Target: a lipoprotein from Pseudomonadota, with the sequence MDQKNQLILLAEQATEDLFRWSRFVAHTEFLWQDITLVTDADAWQRQWFELEIVNGLALSEWEEDGRPNDWSARWREGYQQEAVELVNELLGLLGATTFQIH

Starting nanobody, numbered sequentially along the chain: QVQLVESGGGLVQAGGSLRLSCAASGSFTSKDAMGWYRQAPGKQRDFLAVIFHDGRIYYADSVKGRFTISRDNAKNTAYLQMNSLKVEDTAVYYCAARGYGLGGRRYWGQGTQVTVSS

Modelled complex:
Amino acid sequence: MDQKNQLILLAEQATEDLFRWSRFVAHTEFLWQDITLVTDADAWQRQWFELEIVNGLALSEWEEDGRPNDWSARWREGYQQEAVELVNELLGLLGATTFQIH
Amino acid sequence: QVQLVESGGGLVQAGGSLRLSCAASGSFTSKDAMGWYRQAPGKQRDFLAVIFHDGRIYYADSVKGRFTISRDNAKNTAYLQMNSLKVEDTAVYYCAARGYGLGGRRYWGQGTQVTVSS
């Protein structure tokens, strides 16, 4: 499985709950350093910050809720729609540089 | 549902300082994150800084050390102190808010012009 397809799968899983989101945001922070994945590093970093802001807001609320082991219902109600929109915009930055046909 | 009004923009000489304010009203709460972006002519809107209710702050590298974000939760107001201004800082500055518990939905102010002259 090429790295772009693997990242898309991880992104789909990342929107399911806060912990997967946090791991995905951390995983993707410096992917712009690989020019075979990301050709517009500035655009990647601008969009990545939007994902990190959602991560920070959700983590703050989760901590104030007492750090419950299962926060999935609250994530789905309060954060999931925005997370999906943001990650799709981030993934849109991969398309031109990671695909080669021989 | 959230209204954001920026103020404090204007013309300033290079090396000077400005303090921007963003007053929030409507369904805004002290737990919402507040931030600043800017857009120079012909460029995309760039992230500058965000402050969370718990005091966490992030800065873009381009302004770190020169700009300081703060907030006054009693007034629902965020501030951007801009020091050592450069001509390159000329832009429309936008306040943004992200709704705590509302999926991080982002609301924008109308913007305030900052012009830095040499």
């Amino acid at each position: 499985m090429d790295q772009k397809n693997q990242l898309i799968l991880l992104a789909e899983q990342a929107t399911e709950d806060l912990f997967r989101w946090s791991r995905f945001v951390a995983h993707t922070e410096f992917l712009w350093q690989d020019i075979t994945l990301v050709t517009d590093a500035d655009a990647w970093q601008r969009q990545w910050f939007e994902l990190e802001i959602v991560n920070g807001l959700a983590l703050s609320e989760w901590e104030e809720d007492g750090r419950p082991n299962d926060w999935s219902a609250r994530w789905r109600e309060g954060y999931q729609q925005e997370a999906v929109e943001l990650v799709n915009e981030l993934l849109g930055l991969l398309g031109a540089t990671t695909f080669q046909i021989h | 549902q959230v209204q954001l009004v920026e103020s404090g923009g204007g013309l300033v000489q290079a090396g000077g300082s400005l303090r921007l304010s963003c007053a929030a009203s409507g369904s805004f709460t002290s737990k919402d994150a507040m931030g600043w972006y800017r857009q120079a002519p012909g460029k995309q809107r760039d992230f500058l800084a965000v402050i969370f209710h718990d005091g966490r702050i992030y800065y873009a590298d381009s302004v770190k050390g020169r700009f300081t974000i703060s907030r006054d939760n009693a007034k629902n107001t965020a501030y951007l102190q801009m020091n050592s201004l450069k001509v390159e800082d000329t832009a429309v500055y936008y306040c943004a808010a992200r709704g705590y518990g509302l999926g991080g939905r982002r609301y924008w102010g109308q913007g305030t012009q900052v012009t830095v002259s040499s």

All structures here were generated computationally, and the effects on binding were predicted from them, not measured.

## Variant 1: Tyr100Glu

The change Tyr100Glu replaced a tyrosine in the binder's CDR3 that lay against target Glu61 and hydrogen-bonded to target Glu64. Predicted affinity fell sharply, and the starting design was kept. The variant could not be placed reliably on the target. A negative charge beside two glutamates was probably repelled, and the ring's packing surface was gone as well.

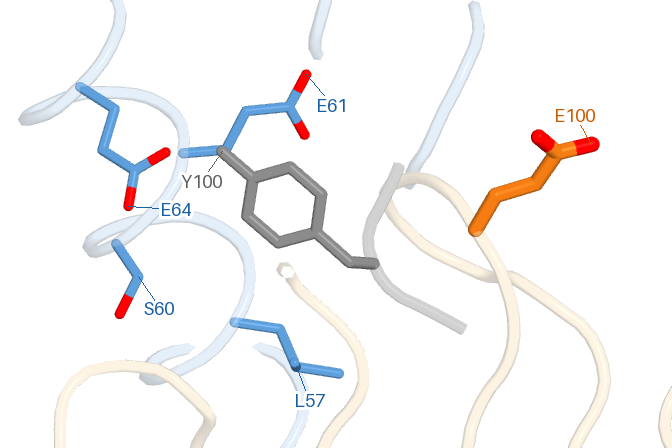
Tyr100Glu overlaid on the earlier pose, with the old side chain in gray, the new one in orange, and target Leu57, Ser60, Glu61 and Glu64 in blue. Throughout, dashed lines are the polar contacts of just the one model drawn; the text goes by what most predictions agree on, which may be fewer bonds.

## Variant 2: Arg98Ile/Arg106Glu

Arg98Ile/Arg106Glu altered two CDR3 arginines. Binder Arg98 had formed salt bridges with target Glu50 and Glu82 and rested against Ile53 and Leu57, while binder Arg106 had also paired with Glu50. The variant ranked far lower than the starting design and was dropped. No dependable binding mode emerged. Removing two positive charges and adding a negative one likely suited this acidic patch poorly, though the two changes could not be judged separately.

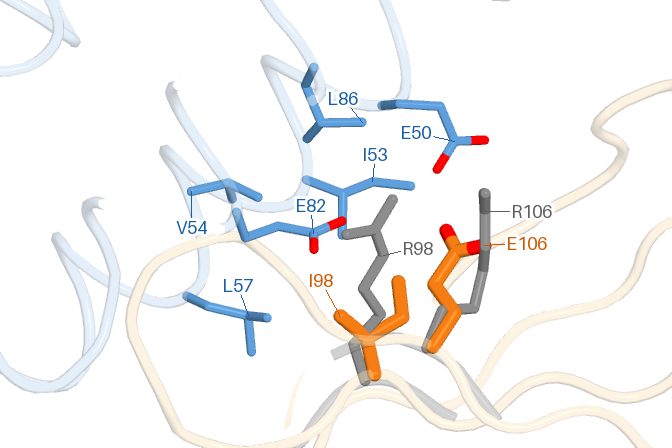
Arg98Ile/Arg106Glu overlaid on the earlier pose, with target Glu50, Ile53, Leu57 and Glu82.

## Variant 3: Arg56Ser/Gly104Arg

Arg56Ser/Gly104Arg involved two binder loops. Arg56 in CDR2 had lain against target Gly56 and hydrogen-bonded to its backbone and to Ser60; Gly104 in CDR3 had only grazed target Leu57, Gly78 and Glu82. The pair was predicted to bind much more weakly, so the starting design stood. The modelled placement was uncertain. A long arginine may not have fitted where glycine had been, but that change was not tested alone.

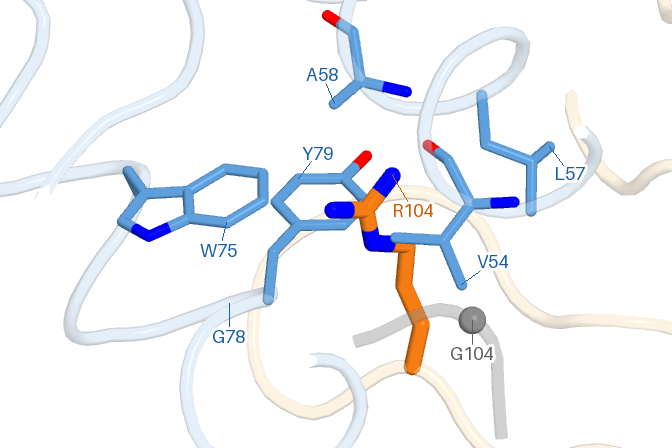
Gly104Arg overlaid on the earlier pose, near target Val54, Leu57, Trp75, Gly78 and Tyr79.

## Variant 4: Tyr100Pro/Arg105Leu

In CDR3, Tyr100Pro/Arg105Leu replaced the tyrosine that met target Glu61 and Glu64, along with an arginine that had no lasting target contact. Predicted affinity was far lower than for the starting design, and neither change was retained. The complex was too uncertain for its contacts to be read. Proline cannot reproduce the tyrosine's reach or hydrogen bond and may have bent the loop, although Arg105Leu could also have contributed.

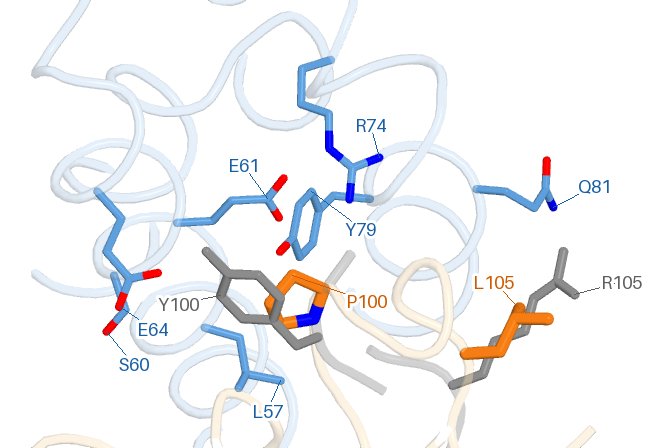
Tyr100Pro/Arg105Leu with target Leu57, Glu61, Glu64, Arg74, Tyr79 and Gln81.

## Variant 5: Arg98His

Arg98His put a shorter, mostly neutral ring in place of the CDR3 arginine that bridged target Glu50 and Glu82 and touched Ile53 and Leu57. Predicted affinity rose, making this the best design so far. Binder His98 kept only the contact with target Ile53, and binder Val50 now settled against that isoleucine too. The arginine's salt bridges were evidently dispensable, and a compact side chain may have let the binder close more snugly around this hydrophobic residue.

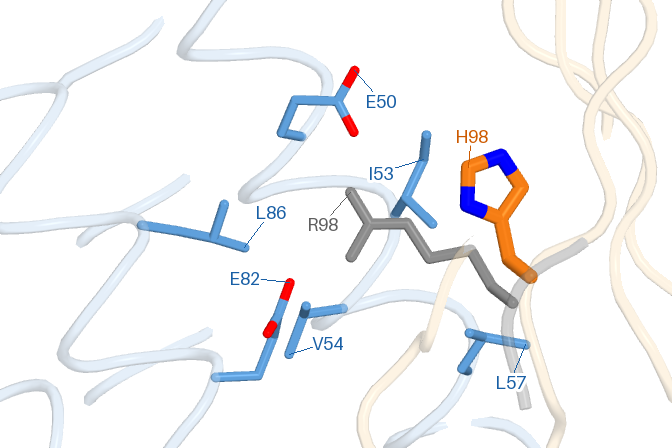
Arg98His with target Glu50, Ile53, Val54, Leu57 and Glu82.

## Variant 6: Tyr100Pro

Tyr100Pro was made alone on the His98 design, where the tyrosine lay across target Ser60 and Glu61 and hydrogen-bonded to Glu64. It ranked far lower and was discarded. The proline merely brushed target Arg74, and binder Gly101 lost its backbone hydrogen bonds to target Arg74 and Tyr79. Binder His98 shifted from target Ile53 to Leu57, and binder Arg106 gained a salt bridge with target Glu82. Proline thus seemed both to remove useful contacts and to rearrange CDR3.

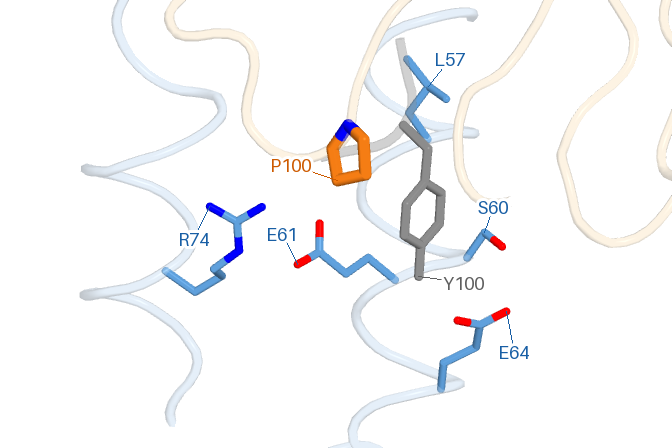
Tyr100Pro with target Leu57, Ser60, Glu61, Glu64 and Arg74.

## Variant 7: Tyr100Arg

Tyr100Arg placed a positive charge where the binder's tyrosine had contacted target Ser60, Glu61 and Glu64. Predicted affinity was essentially unchanged, and the best design so far kept its tyrosine. The arginine stretched along target Leu57, Ser60 and Glu61, hydrogen-bonded to Ser60 and formed a salt bridge with Glu64. Binder Gly104 gained a backbone hydrogen bond to target Glu82, while binder Gly101 lost its bond to target Arg74. A long hydrogen-bond donor could apparently stand in for tyrosine, with no net benefit from its charge.

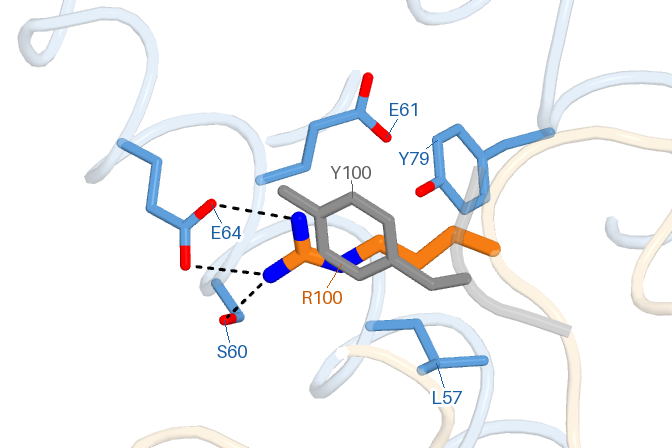
Tyr100Arg with target Leu57, Ser60, Glu61, Glu64 and Tyr79.

## Variant 8: His53Ser/Tyr100Pro

His53Ser/Tyr100Pro replaced two binder residues that hydrogen-bonded to target Glu64: His53 in CDR2, and Tyr100, which also covered target Ser60 and Glu61. Predicted affinity dropped steeply against the best design so far, and the pair was set aside. No trustworthy pose was found. Proline alone had already been very costly on this design, so the part played by His53Ser remained unknown.

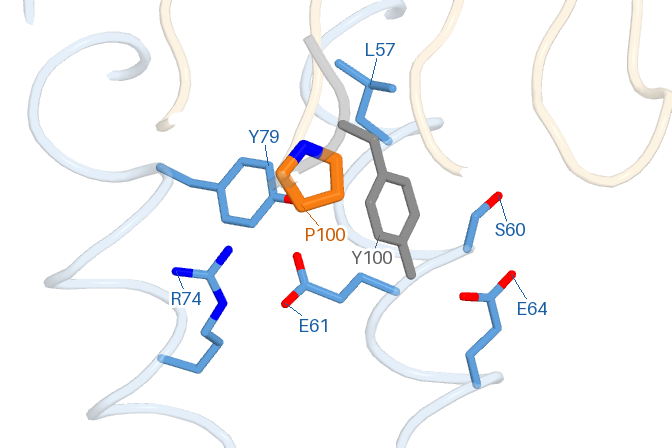
The Tyr100Pro change of this pair, with target Ser60, Glu61, Glu64, Arg74 and Tyr79.

## Variant 9: Gly101His

Gly101His added a side chain to a CDR3 glycine whose backbone hydrogen-bonded to target Arg74 and Tyr79. The variant was predicted to bind more weakly, so glycine stayed. The histidine made a hydrogen bond to Arg74, but the link to Tyr79 disappeared. Binder Gly103 also lost its backbone bond to target Gly78, and binder Val50 and Phe52 came away from target Ile53. Glycine's small size and flexibility probably allowed a close approach that histidine disturbed.

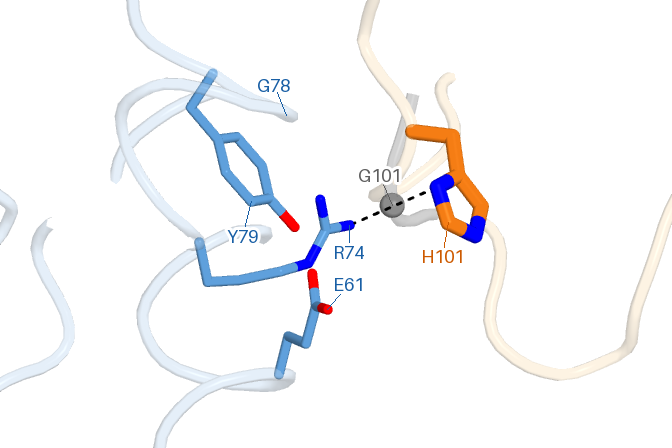
Gly101His with target Glu61, Arg74, Gly78 and Tyr79.

## Variant 10: Phe52Gln

Phe52Gln exchanged a CDR2 aromatic ring, which had covered target Ile53, Gly56 and Leu57, for a polar amide. The result ranked far below the best design so far and was not carried forward. Its position on the target could not be settled. Glycine leaves a shallow hollow on a helix, here flanked by hydrophobic residues, and a flat nonpolar ring likely filled it much better than a flexible glutamine.

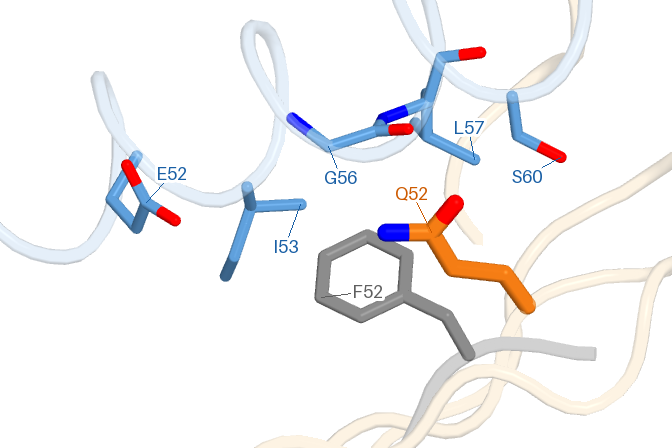
Phe52Gln with target Glu52, Ile53, Gly56, Leu57 and Ser60.

## Variant 11: Leu102Ser

Leu102Ser shortened a CDR3 residue that made only glancing contact with target Gly78. Predicted affinity was higher, and Ser102 joined His98 in the best design so far. The serine touched Gly78 just as lightly, so the contacts did not explain the gain. One possibility was that a small polar residue suited this glycine-rich stretch better than a leucine with little target surface to cover.

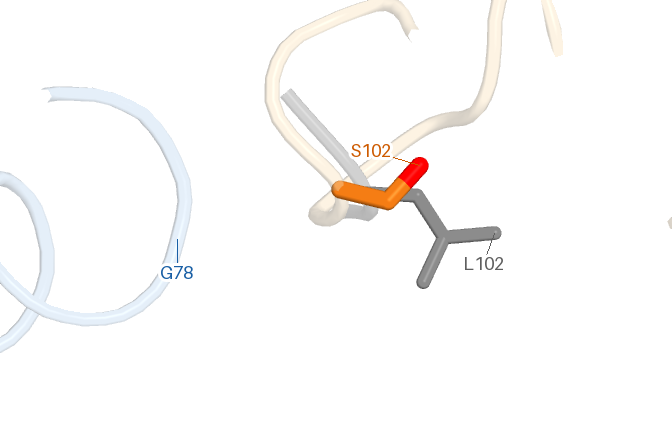
Leu102Ser beside target Gly78.

## Variant 12: Arg56Tyr/Tyr100Lys

Arg56Tyr/Tyr100Lys changed the CDR2 arginine that rested on target Gly56 and bonded to its backbone, and the CDR3 tyrosine that now contacted target Leu57, Ser60, Glu61 and Glu64. Much weaker binding was predicted, and both changes were dropped. Binder Tyr56 only skimmed target Glu52. Binder Lys100 retained the tyrosine's packing, hydrogen-bonded to Ser60 and paired with Glu64, much as arginine had done without penalty. That resemblance pointed toward the bulky ring at position 56 as the cause, although neither change was isolated.

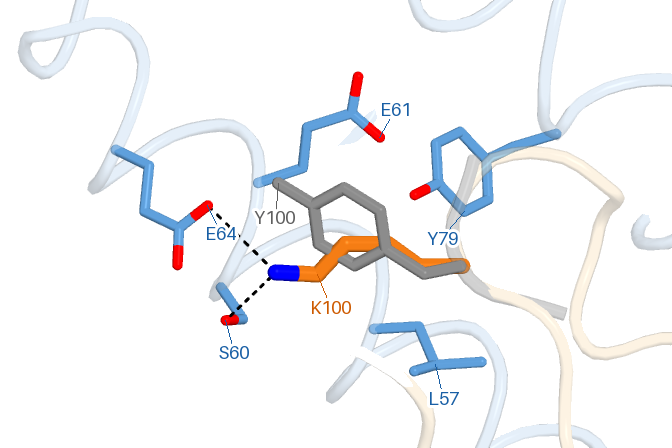
The Tyr100Lys change of this pair, with target Leu57, Ser60, Glu61 and Glu64.

## Variant 13: Ile57Thr

Ile57Thr made a CDR2 residue with no persistent target contact smaller and more polar. The variant ranked level with the best design so far and was not adopted. Threonine likewise stayed clear of the target, and neighboring binder Arg56 stopped packing against target Gly56. Neither the side chain at position 57 nor that packing appeared to contribute much.

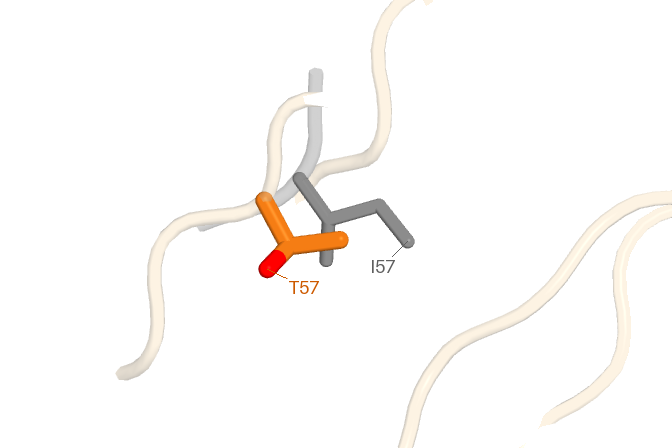
Ile57Thr, with no target residue near enough to be drawn.

## Variant 14: Tyr100Pro

Tyr100Pro was next made on the His98/Ser102 design, where the tyrosine spanned target Leu57, Ser60 and Glu61 and hydrogen-bonded to Glu64. Predicted affinity fell, and tyrosine was retained. Proline contacted only Leu57. Binder Gly101 lost its bond to target Arg74, and binder Val50 left target Ile53. New contacts from binder Ala60 to target Phe49 and from the binder's Gly104 backbone to target Glu82 apparently could not make up for the short side chain's failure to reach Glu61 and Glu64.

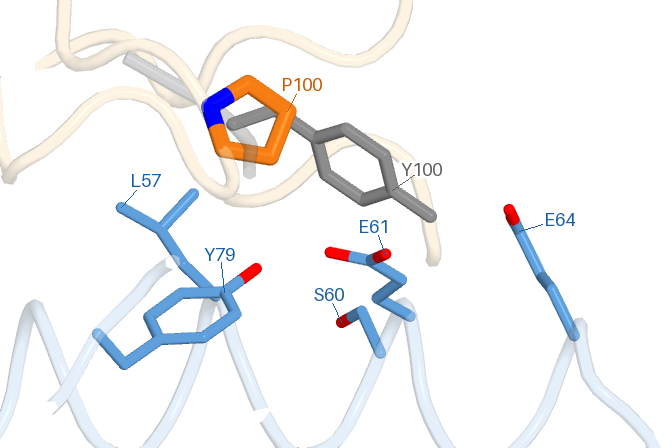
Tyr100Pro with target Leu57, Ser60, Glu61, Glu64 and Tyr79.

## Variant 15: Gly103Glu

Gly103Glu replaced the CDR3 glycine that shared a main-chain hydrogen bond with target Gly78. It ranked lower than the best design so far and was rejected. The glutamate found no stable partner, and that bond was lost. So were the bond from binder Gly101 to target Arg74 and the packing of binder Val50 and Arg56 against target Ile53 and Gly56, respectively. The loop may have needed glycine to hold its shape, or the acidic target may have repelled the new charge.

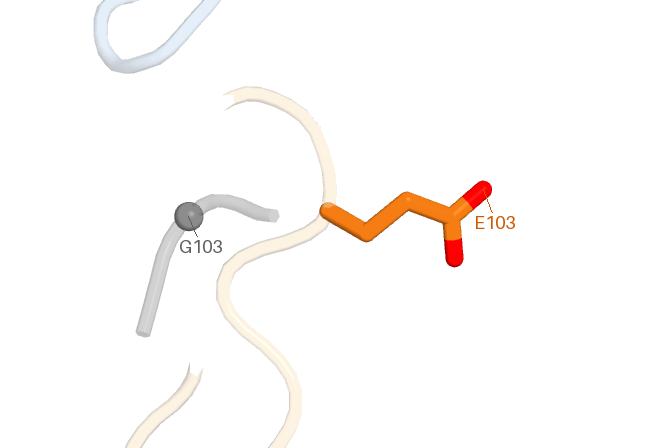
Gly103Glu with the earlier binder overlaid on the new pose and no target residue close enough to show.

## Variant 16: Arg56Gly

Arg56Gly removed the CDR2 side chain that leaned on target Gly56 and hydrogen-bonded to its backbone. Predicted affinity held steady, and arginine remained in the best design so far. The binder's new glycine had no lasting contact with the target, which suggested that the arginine added little overall. The earlier losses involving this position therefore more likely came from the residues introduced there or from the accompanying changes.

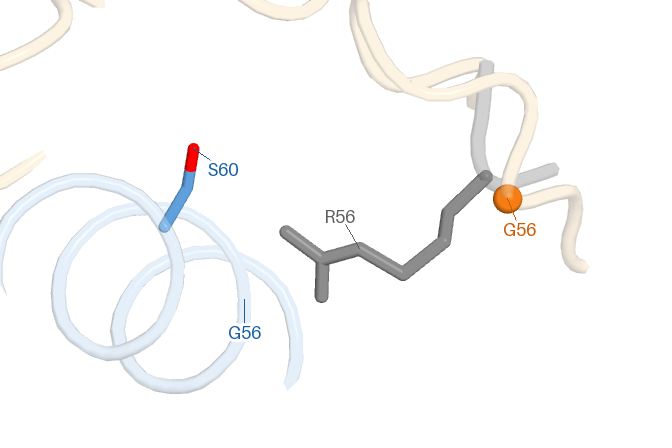
Binder Arg56Gly with target Gly56 and Ser60.

## Variant 17: Tyr59Phe

Tyr59Phe took the hydroxyl off a CDR2 tyrosine that scarcely reached target Phe49. There was no appreciable shift in predicted affinity, and the change was not kept. Phenylalanine made the same marginal contact, so the hydroxyl seemed to play no real part at the interface.

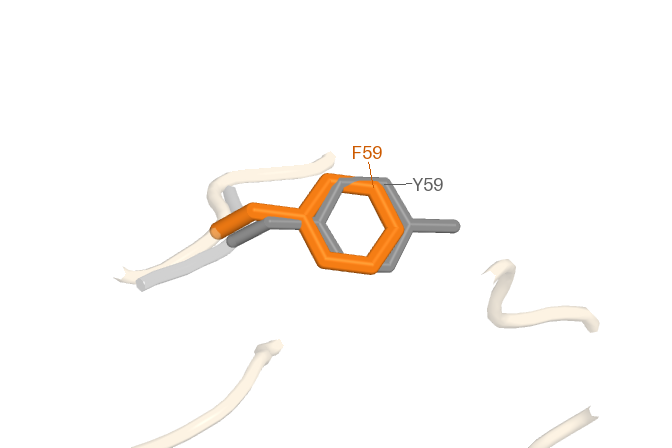
Tyr59Phe, with no target residue within drawing distance.

## Variant 18: Thr29Ser/Tyr58Leu

Thr29Ser/Tyr58Leu altered a CDR1 threonine with no regular target contact and a CDR2 tyrosine that lay against target Glu52 and hydrogen-bonded to it. The variant was predicted to bind more tightly than the best design so far and replaced it. Binder Ser29 stayed out of contact, whereas Leu58 gave up the hydrogen bond and nestled against target Trp48, Phe49 and Glu52. In the binder's framework, Phe47 gained contact with target Ile53, and Ala60 with target Phe49. Better hydrophobic packing around the two aromatic target residues was a plausible reason, though a contribution from Thr29Ser could not be excluded.

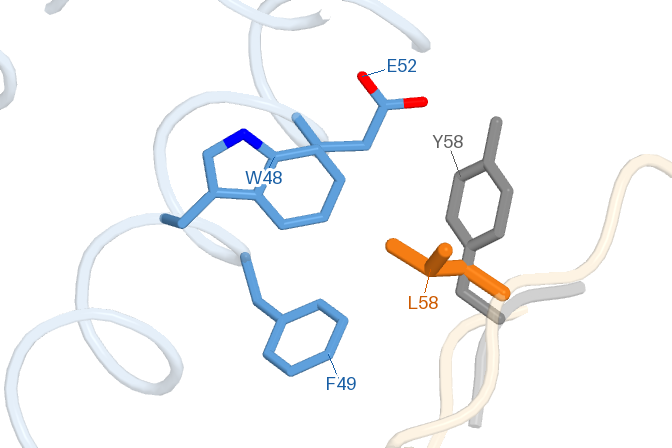
The Tyr58Leu change of this pair, with target Trp48, Phe49 and Glu52.

## The resulting design

The best design overall carried Thr29Ser/Tyr58Leu/Arg98His/Leu102Ser. It ranked far higher than the starting nanobody, and its interface was modelled with confidence.

Its sequence was: QVQLVESGGGLVQAGGSLRLSCAASGSFSSKDAMGWYRQAPGKQRDFLAVIFHDGRILYADSVKGRFTISRDNAKNTAYLQMNSLKVEDTAVYYCAAHGYGSGGRRYWGQGTQVTVSS

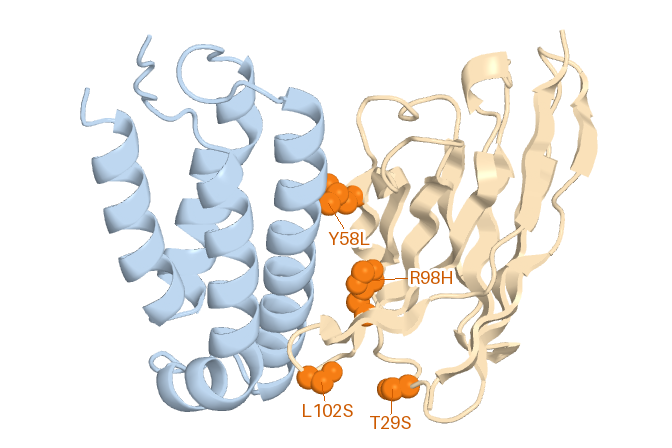
The whole final complex, with the target in pale blue, the binder in pale orange and the side chains that differ from the start as orange spheres.

## What the predictions favored

The predictions favored nonpolar cover for the target's helical stretch of Trp48, Phe49, Ile53, Gly56 and Leu57. Binder Phe52 appeared central, supported by framework Phe47 and Ala60. A compact histidine was preferred to arginine at binder position 98, and leucine at 58, introduced together with Ser29, extended the packing.

Beside that patch, binder position 100 did best with a long side chain able to lie along target Ser60 and Glu61 and donate a hydrogen bond to Glu64; tyrosine and arginine ranked alike. Glycines were favored at binder positions 101 and 103, where the backbone bonded to target Arg74, Tyr79 and Gly78, with serine preferred to leucine between them. The final model also retained salt bridges from binder Lys31, Asp46 and Arg106 to target Glu64, Arg46 and Glu50, respectively, and a hydrogen bond from binder Tyr37 to Glu50, though none was tested alone.

The changes to avoid, by these predictions, were glutamate at binder positions 100 or 103, proline at 100, histidine at 101 and glutamine at 52. Arg98Ile/Arg106Glu, Arg56Ser/Gly104Arg and Arg56Tyr/Tyr100Lys were strongly disfavored as pairs, while Arg56Gly, Ile57Thr and Tyr59Phe made little difference. Although the site was acidic, close packing and an undisturbed CDR3 backbone seemed to count for more than additional salt bridges.